Engineer: The target is a signal transduction histidine kinase dimerisation/phosphoacceptor domain-containing protein from Chloroflexota.

Target sequence: MTDKLMRCATHILDSASNLLHNADDAILTPPQLKSICALHDVAERLMQECEQLQADPLPDAILRVEHRLRNTLTSLRGYSKFLASERMGPLSREQHLDLLRIEDGITDFIIALDKEMVKAAPGATAVA

Starting nanobody, numbered sequentially along the chain: EVQLLESGGGLVQPGGSLRLSCAASGRTSNIAVMAWFRQAPGKERELVSEIFSDGRTRYADSVKGRFTISRDNSKNTLYLQMNSLKPEDTAVYYCNAERIGLRGDSDYWGQGTLVTVSS

Backbone model:
């Protein structure tokens, strides 16, 4: 179960790393580069949070970290959408695809996280 | 996997219009971009226009203001409205889709549809 979270986090980090490496081959504005570096840093944080979760032996570990994971995902989506808007400059086709890969990974992560939250909920079956 | 079927090509006089369609079928989830490419006789295939899953569009300079790409997500169909057609627009037009996902990316092509602009 947390294996799916790790796979999504790995996919997100790989895509952010490609975006960062491709910055050397593209004409980027300084604000674009700063934002790409920030996005990559947040992707690394998501990975670290998933690693900490995987190492936690307690059965309710996911309940304790859910808020942090969702905050990290919100930050990832924010940077990704900001870059995709091209307000800081145009993106190449490959750079835009990397951002869409990140968005896809965020969506898959949320789906997997929601499933884990249902399984971990003590007796609760409805969330309004 | 993904199958792409183009239609709408034909013979048209300069200044005329055509609308190309590309129906996508199969596993169409996670298509990140759909595009039109064209290949004129003796030339390399070139990007004409693309539309990303977030709605952003791009156009080759040679077609800006004349061509419009659009996508109907309910029908999984890509369109290219081509106005003010010129003889240099004569080419085979190809539909392209790129799906992204955890198992890597996949690239799909249609068979092409011929557009001839002739006086």
């Amino acid at each position: 179960m947390t294996d799916k979270l790790m796979r999504c986090a790995t996919h997100i980090l790989d895509s952010a790393s490609n975006l960062l490496h491709n910055a050397d081959d593209a004409i980027l504005t300084p604000p674009q580069l700063k934002s790409i570096c920030a996005l990559h840093d947040v992707a690394e944080r998501l990975m670290q949070e998933c690693e900490q979760l995987q190492a936690d032996p307690l059965p309710d570990a996911i309940l304790r970290v859910e808020h942090r994971l969702r905050n990290t995902l919100t930050s990832l989506r924010g940077y990704s959408k900001f870059l995709a808007s091209e307000r800081m400059g145009p993106l190449s086709r490959e750079q835009h695809l990397d951002l869409l890969r990140i968005e896809d990974g965020i969506t898959d992560f949320i789906i997997a996280l929601d499933k884990e939250m249902v399984k971990a909920a003590p007796g609760a079956t409805a969330v309004a | 996997e993904v199958q792409l079927l183009e239609s709408g090509g034909g013979l048209v006089q300069p200044g005329g219009s055509l609308r190309l369609s590309c129906a996508a079928s199969g596993r169409t989830s996670n298509i990140a971009v759909m595009a039109w490419f064209r290949q004129a006789p003796g030339k390399e295939r070139e990007l004409v226009s693309e539309i990303f899953s977030d709605g952003r569009t791009r156009y080759a300079d040679s077609v800006k203001g004349r061509f419009t790409i659009s996508r109907d997500n309910s029908k999984n169909t890509l369109y290219l409205q081509m106005n003010s057609l010129k003889p240099e627009d004569t080419a085979v037009y190809y539909c392209n889709a790129e799906r992204i996902g955890l198992r890597g990316d996949s690239d799909y092509w249609g068979q092409g549809t011929l557009v001839t602009v002739s006086s």

Analyst: All the structures and binding outcomes here come from computation, and none from measurement.

Engineer: What does the first trial, R103G in the binder's CDR3, do?

Analyst: It is predicted to improve binding and becomes the parent for further mutations. The starting design cannot be placed reliably on the target, while this one can. G103 makes no lasting contact, so the benefit may come from removing a bulky, charged side chain or freeing the loop.

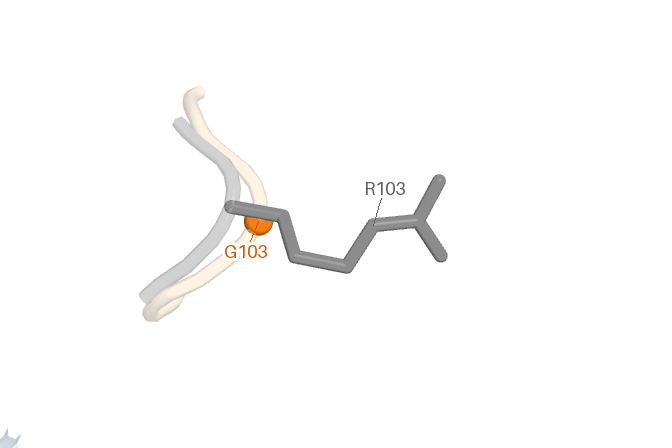
R103G, with no target residue near enough to draw; close-ups show old side chains in gray, new ones in orange and target residues in blue. Only one of the repeated predictions is pictured each time, with dashes for its possible hydrogen bonds; only those that persist from model to model count as bonds in the text.

Engineer: And I100W, in the same loop?

Analyst: Computed binding goes down sharply, so the parent stays. Binder I100 rests against target L100 and R101, whereas tryptophan leaves the binder without a dependable placement. Its large ring probably does not fit against this helix.

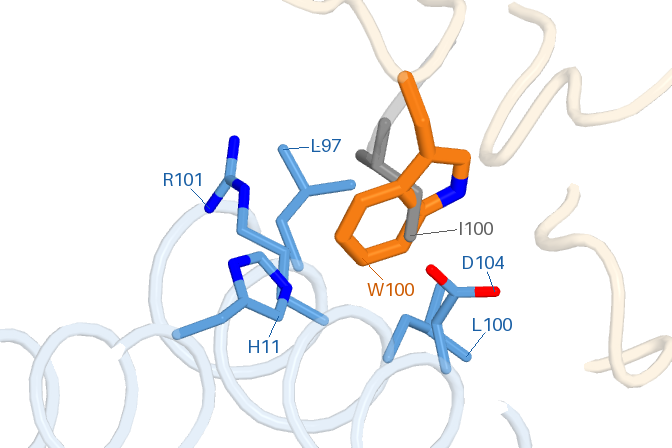
I100W with target H11, L97, L100, R101 and D104.

Engineer: What about R56Y+T57I in CDR2?

Analyst: The pair scores above the parent and is carried forward. Binder R56 hydrogen-bonds to the backbone of target A84 and lies against H96; tyrosine lies against target E86 and H96 instead. Neither residue at 57 holds a contact, and binder E98 loses its salt bridge to target R93. Either mutation could be responsible for the gain.

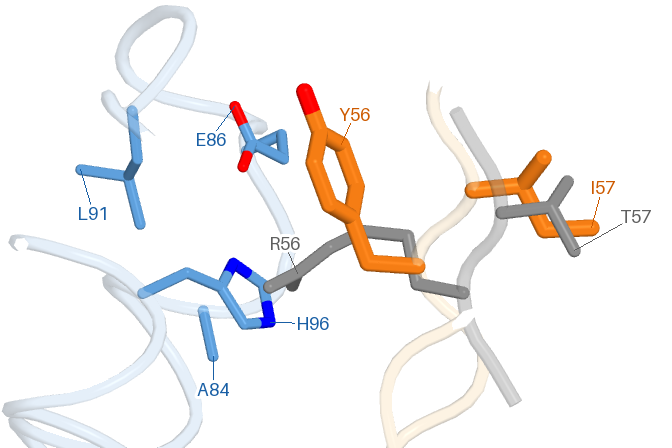
R56Y+T57I with target A84, E86, L91 and H96.

Engineer: How does Y56V compare?

Analyst: Predicted affinity rises, and valine is kept. It still meets target H96 but gives up E86. A compact hydrophobic group may be all this spot needs, though the contacts don't explain the improvement.

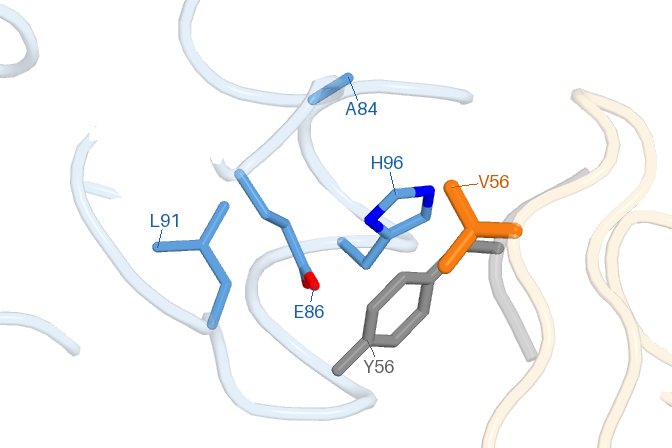
Y56V with target A84, E86, L91 and H96.

Engineer: What happens with S29F in CDR1?

Analyst: Computed binding is essentially unchanged, and serine stays. Neither side chain engages the target consistently, so the ring apparently finds nothing to bury itself against.

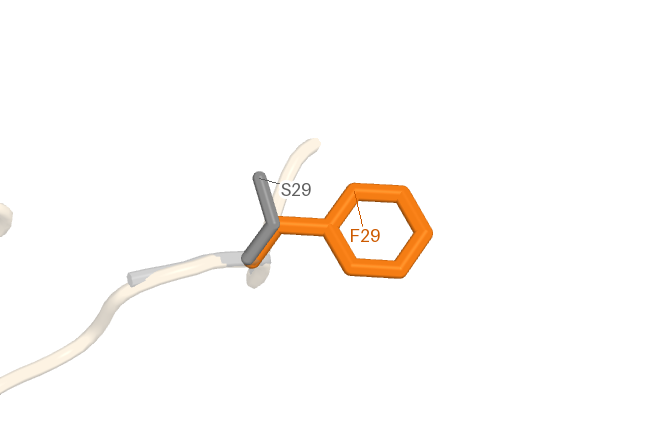
S29F, with no target residue near enough to draw.

Engineer: Next is N30R+E98H+S106G, spanning CDR1 and CDR3.

Analyst: This design is more likely to bind, by the model, and becomes the parent. Binder N30 only grazes target D104, while the longer, positive arginine lies against it and forms salt bridges with D104 and D108. Binder E98 pairs with target R101 but sits near the like charge of E94; histidine trades both for contact with target L97. Position 106 has no stable contact either way. Better charge matching is a plausible reason, but no mutation is isolated here.

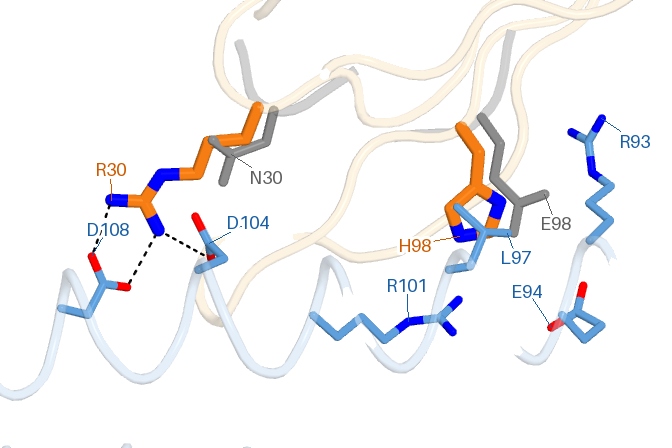
E98H and N30R with target R93, E94, L97, R101, D104 and D108.

Engineer: How does I100F fare in CDR3?

Analyst: It scores below the parent and is dropped. Isoleucine contacts target L100, R101 and D104; phenylalanine exchanges D104 for L97. Binder R30 also stops packing against target D104, and binder L102 against target H11. Together with the tryptophan result, this suggests that aromatic bulk here displaces the surrounding loops.

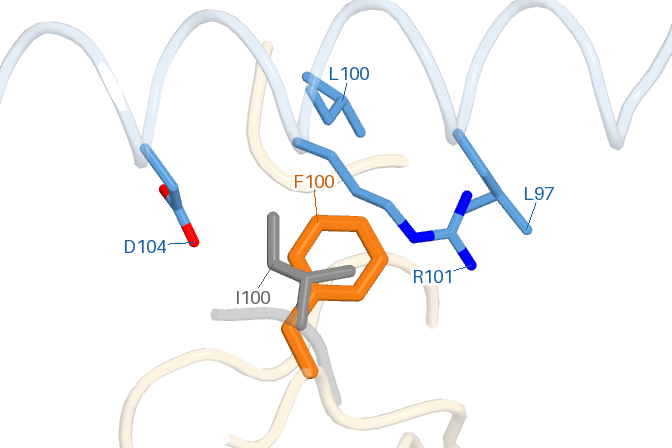
I100F with target L97, L100, R101 and D104.

Engineer: And A32Y in CDR1?

Analyst: Predicted affinity falls steeply, so alanine remains. Its methyl group sits against target L100. Tyrosine instead touches and hydrogen-bonds to target D104, and binder D105 gains packing against target R101. However, binder R30, V33 and F52 lose their packing against target D104, R93 and L97, respectively. The ring seems to gain its hydrogen bond by wedging its neighbors away.

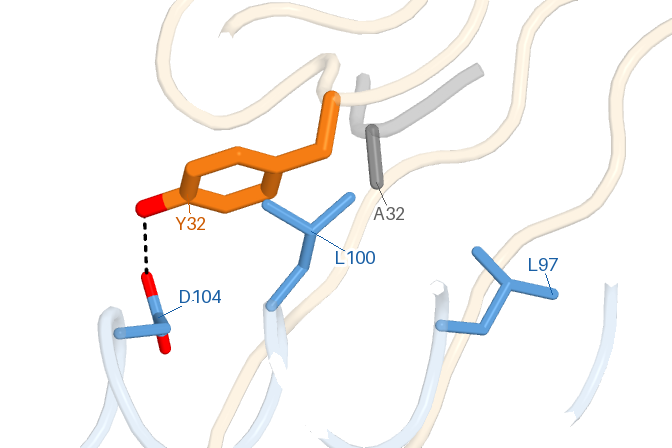
A32Y with target L97, L100 and D104.

Engineer: What about R30N+V56R+I57T, which restores starting residues?

Analyst: It scores far below the parent and is set aside. Binder N30 loses the salt bridges to target D104 and D108. Binder R56 keeps target H96 and adds packing against S85 and E86, a salt bridge to E86, and hydrogen bonds to the A84 and S85 backbone. Position 57 stays uninvolved, while binder V33 and N96 lose their hold on target R93. The losses apparently outweigh the added contacts, though each mutation's share is unknown.

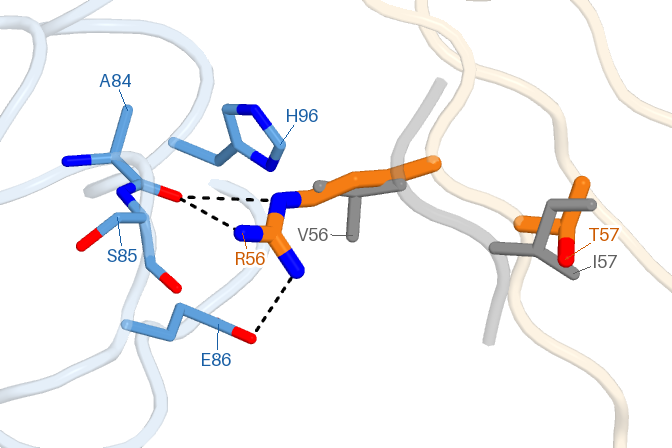
V56R and I57T with target A84, S85, E86 and H96.

Engineer: What does A32Y+H98F give?

Analyst: It is predicted to impair binding severely, and the parent stands. Binder A32 and H98 normally meet target L100 and L97, but the mutant has no trustworthy bound arrangement. A32Y is already damaging alone, so this says little about phenylalanine at 98.

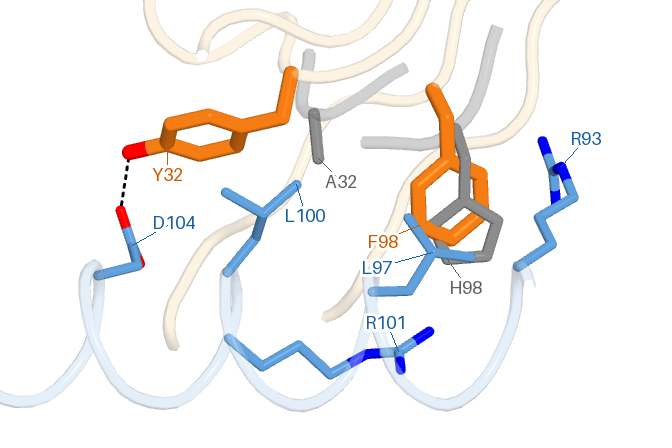
A32Y+H98F with target R93, L97, L100, R101 and D104.

Engineer: And S53N+L102P, in CDR2 and CDR3?

Analyst: Computed binding goes down, so neither is kept. Binder position 53 only brushes target L100 with either residue. Proline gives up the contacts of binder L102 with target C8 and H11, and binder R30 loses its packing against target D104. Losing leucine's hydrophobic reach or stiffening the loop could explain it, although S53N may contribute.

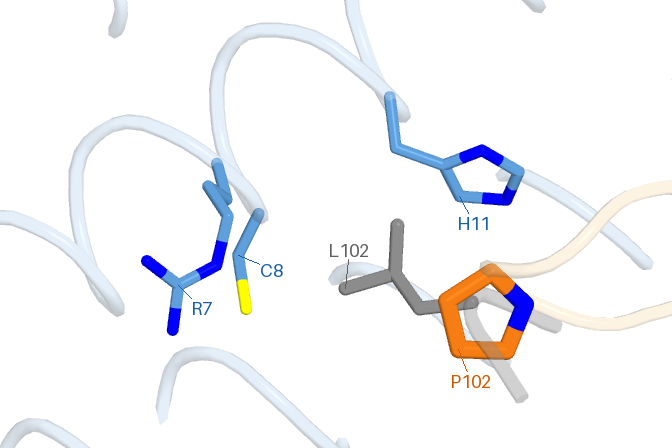
L102P with target R7, C8 and H11.

Engineer: How about R30S+S53N?

Analyst: That design is less likely to bind, by the model, and is discarded. Binder S30 makes no persistent contact, so the salt bridges to target D104 and D108 disappear, while binder N53 again just skims target L100. This fits a preference for a long, positive side chain at 30, but S53N is never tested alone.

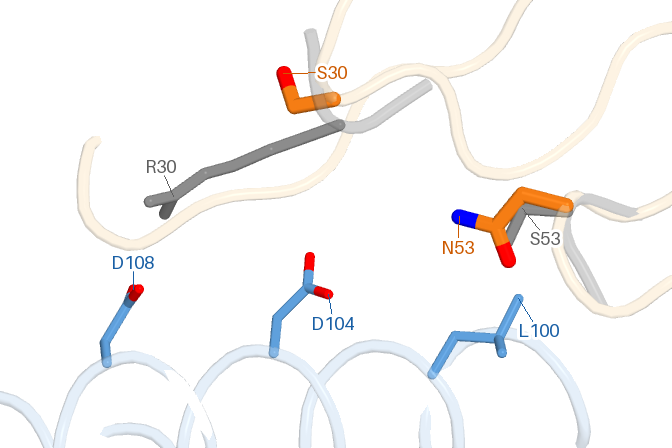
R30S+S53N with target L100, D104 and D108.

Engineer: What does G101N do in CDR3?

Analyst: Predicted affinity falls, and glycine stays. It lightly touches target H11 and D104; asparagine keeps only the slight H11 contact, and binder R30 no longer packs against target D104. Glycine's small size or backbone freedom may let the loop settle close to the target.

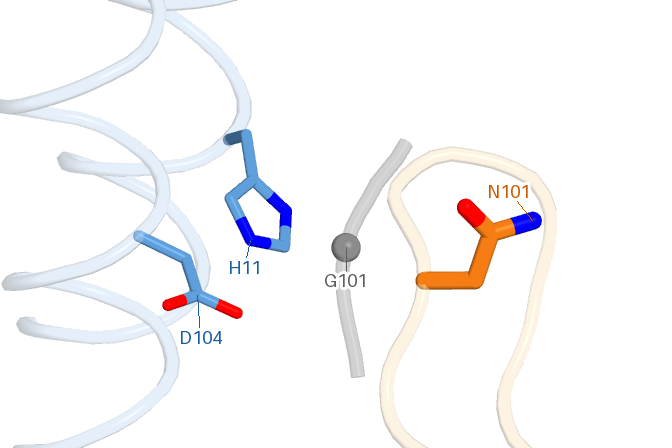
G101N with target H11 and D104.

Engineer: And V33F+G101T, in CDR1 and CDR3?

Analyst: Computed binding goes down a long way, leaving the parent in place. Binder F33 meets target R93 and L97 as valine does, but binder F52 loses target L97, and binder N96 loses its hydrogen bond to target R93. Binder T101, like asparagine, grazes only target H11. Crowding at either position is plausible.

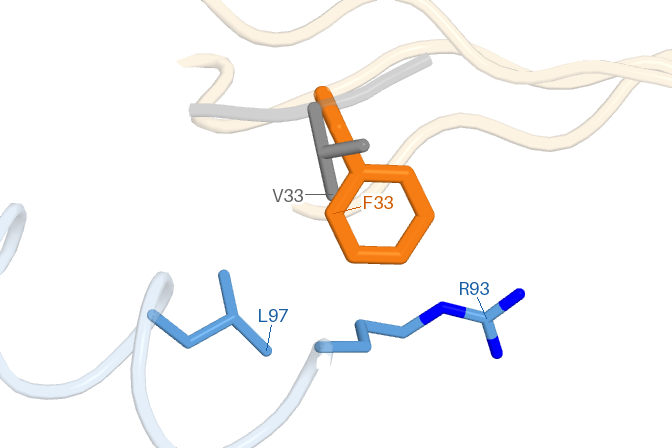
V33F with target R93 and L97.

Engineer: What comes of R58H+D105E, in CDR2 and CDR3?

Analyst: It is predicted to improve binding, and both mutations are kept. Binder R58 has a salt bridge to target E86 and a hydrogen bond to the L91 backbone; histidine instead rests against E86 and hydrogen-bonds to it. Binder E105 retains the salt bridge to target R101 and adds packing there, perhaps through its extra length. Binder E50 also gains packing against target R93. A closer fit may explain the result, but the credit belongs to the pair.

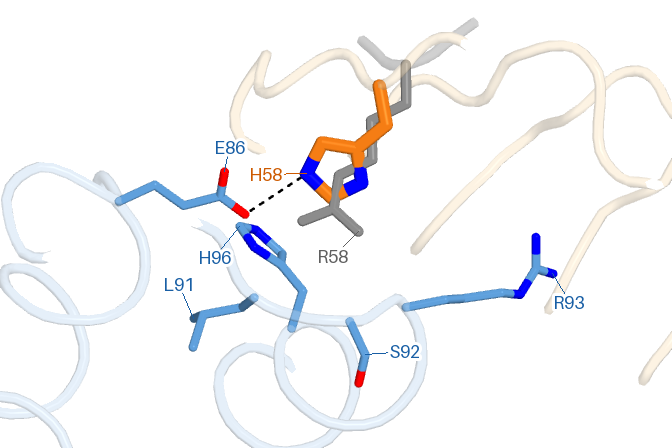
R58H with target E86, L91, S92, R93 and H96.

Engineer: Which design is best overall?

Analyst: That one, which scores far above the start and has a confidently predicted interface. It carries N30R+R56V+T57I+R58H+E98H+R103G+D105E+S106G.

Final sequence: EVQLLESGGGLVQPGGSLRLSCAASGRTSRIAVMAWFRQAPGKERELVSEIFSDGVIHYADSVKGRFTISRDNSKNTLYLQMNSLKPEDTAVYYCNAHRIGLGGEGDYWGQGTLVTVSS

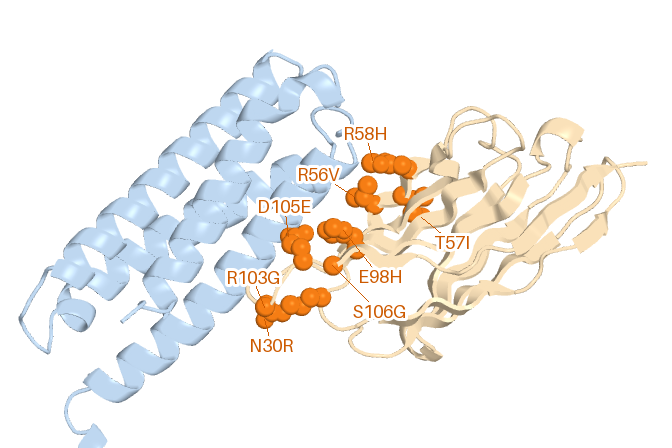
The whole final complex, with the target pale blue, the binder pale orange and side chains that differ from the start as orange spheres.

Engineer: So what does this target want from a binder?

Analyst: The predictions favor a snug, largely hydrophobic center over target H96, L97 and L100. The binder supplies it with small A32, branched V33, V56 and I100, and the rings of F52 and H98, while its L102 reaches target C8 and H11.

Around that center, they favor complementary charges: positive binder R30 beside target D104 and D108, and acidic binder E50 and E105 facing target R93 and R101. Polar binder D54, H58 and N96 add hydrogen bonds to target H96, E86 and R93, respectively. Several of these roles rest on modelled contacts or combined mutations alone.

On the binder, the predictions also favor keeping glycine at 101 and 103, and avoiding aromatic bulk at 32 and 100. Less certainly, they argue against short side chains at 30, phenylalanine at 33 and proline at 102. A new contact is worth having only if it outweighs what it disturbs elsewhere.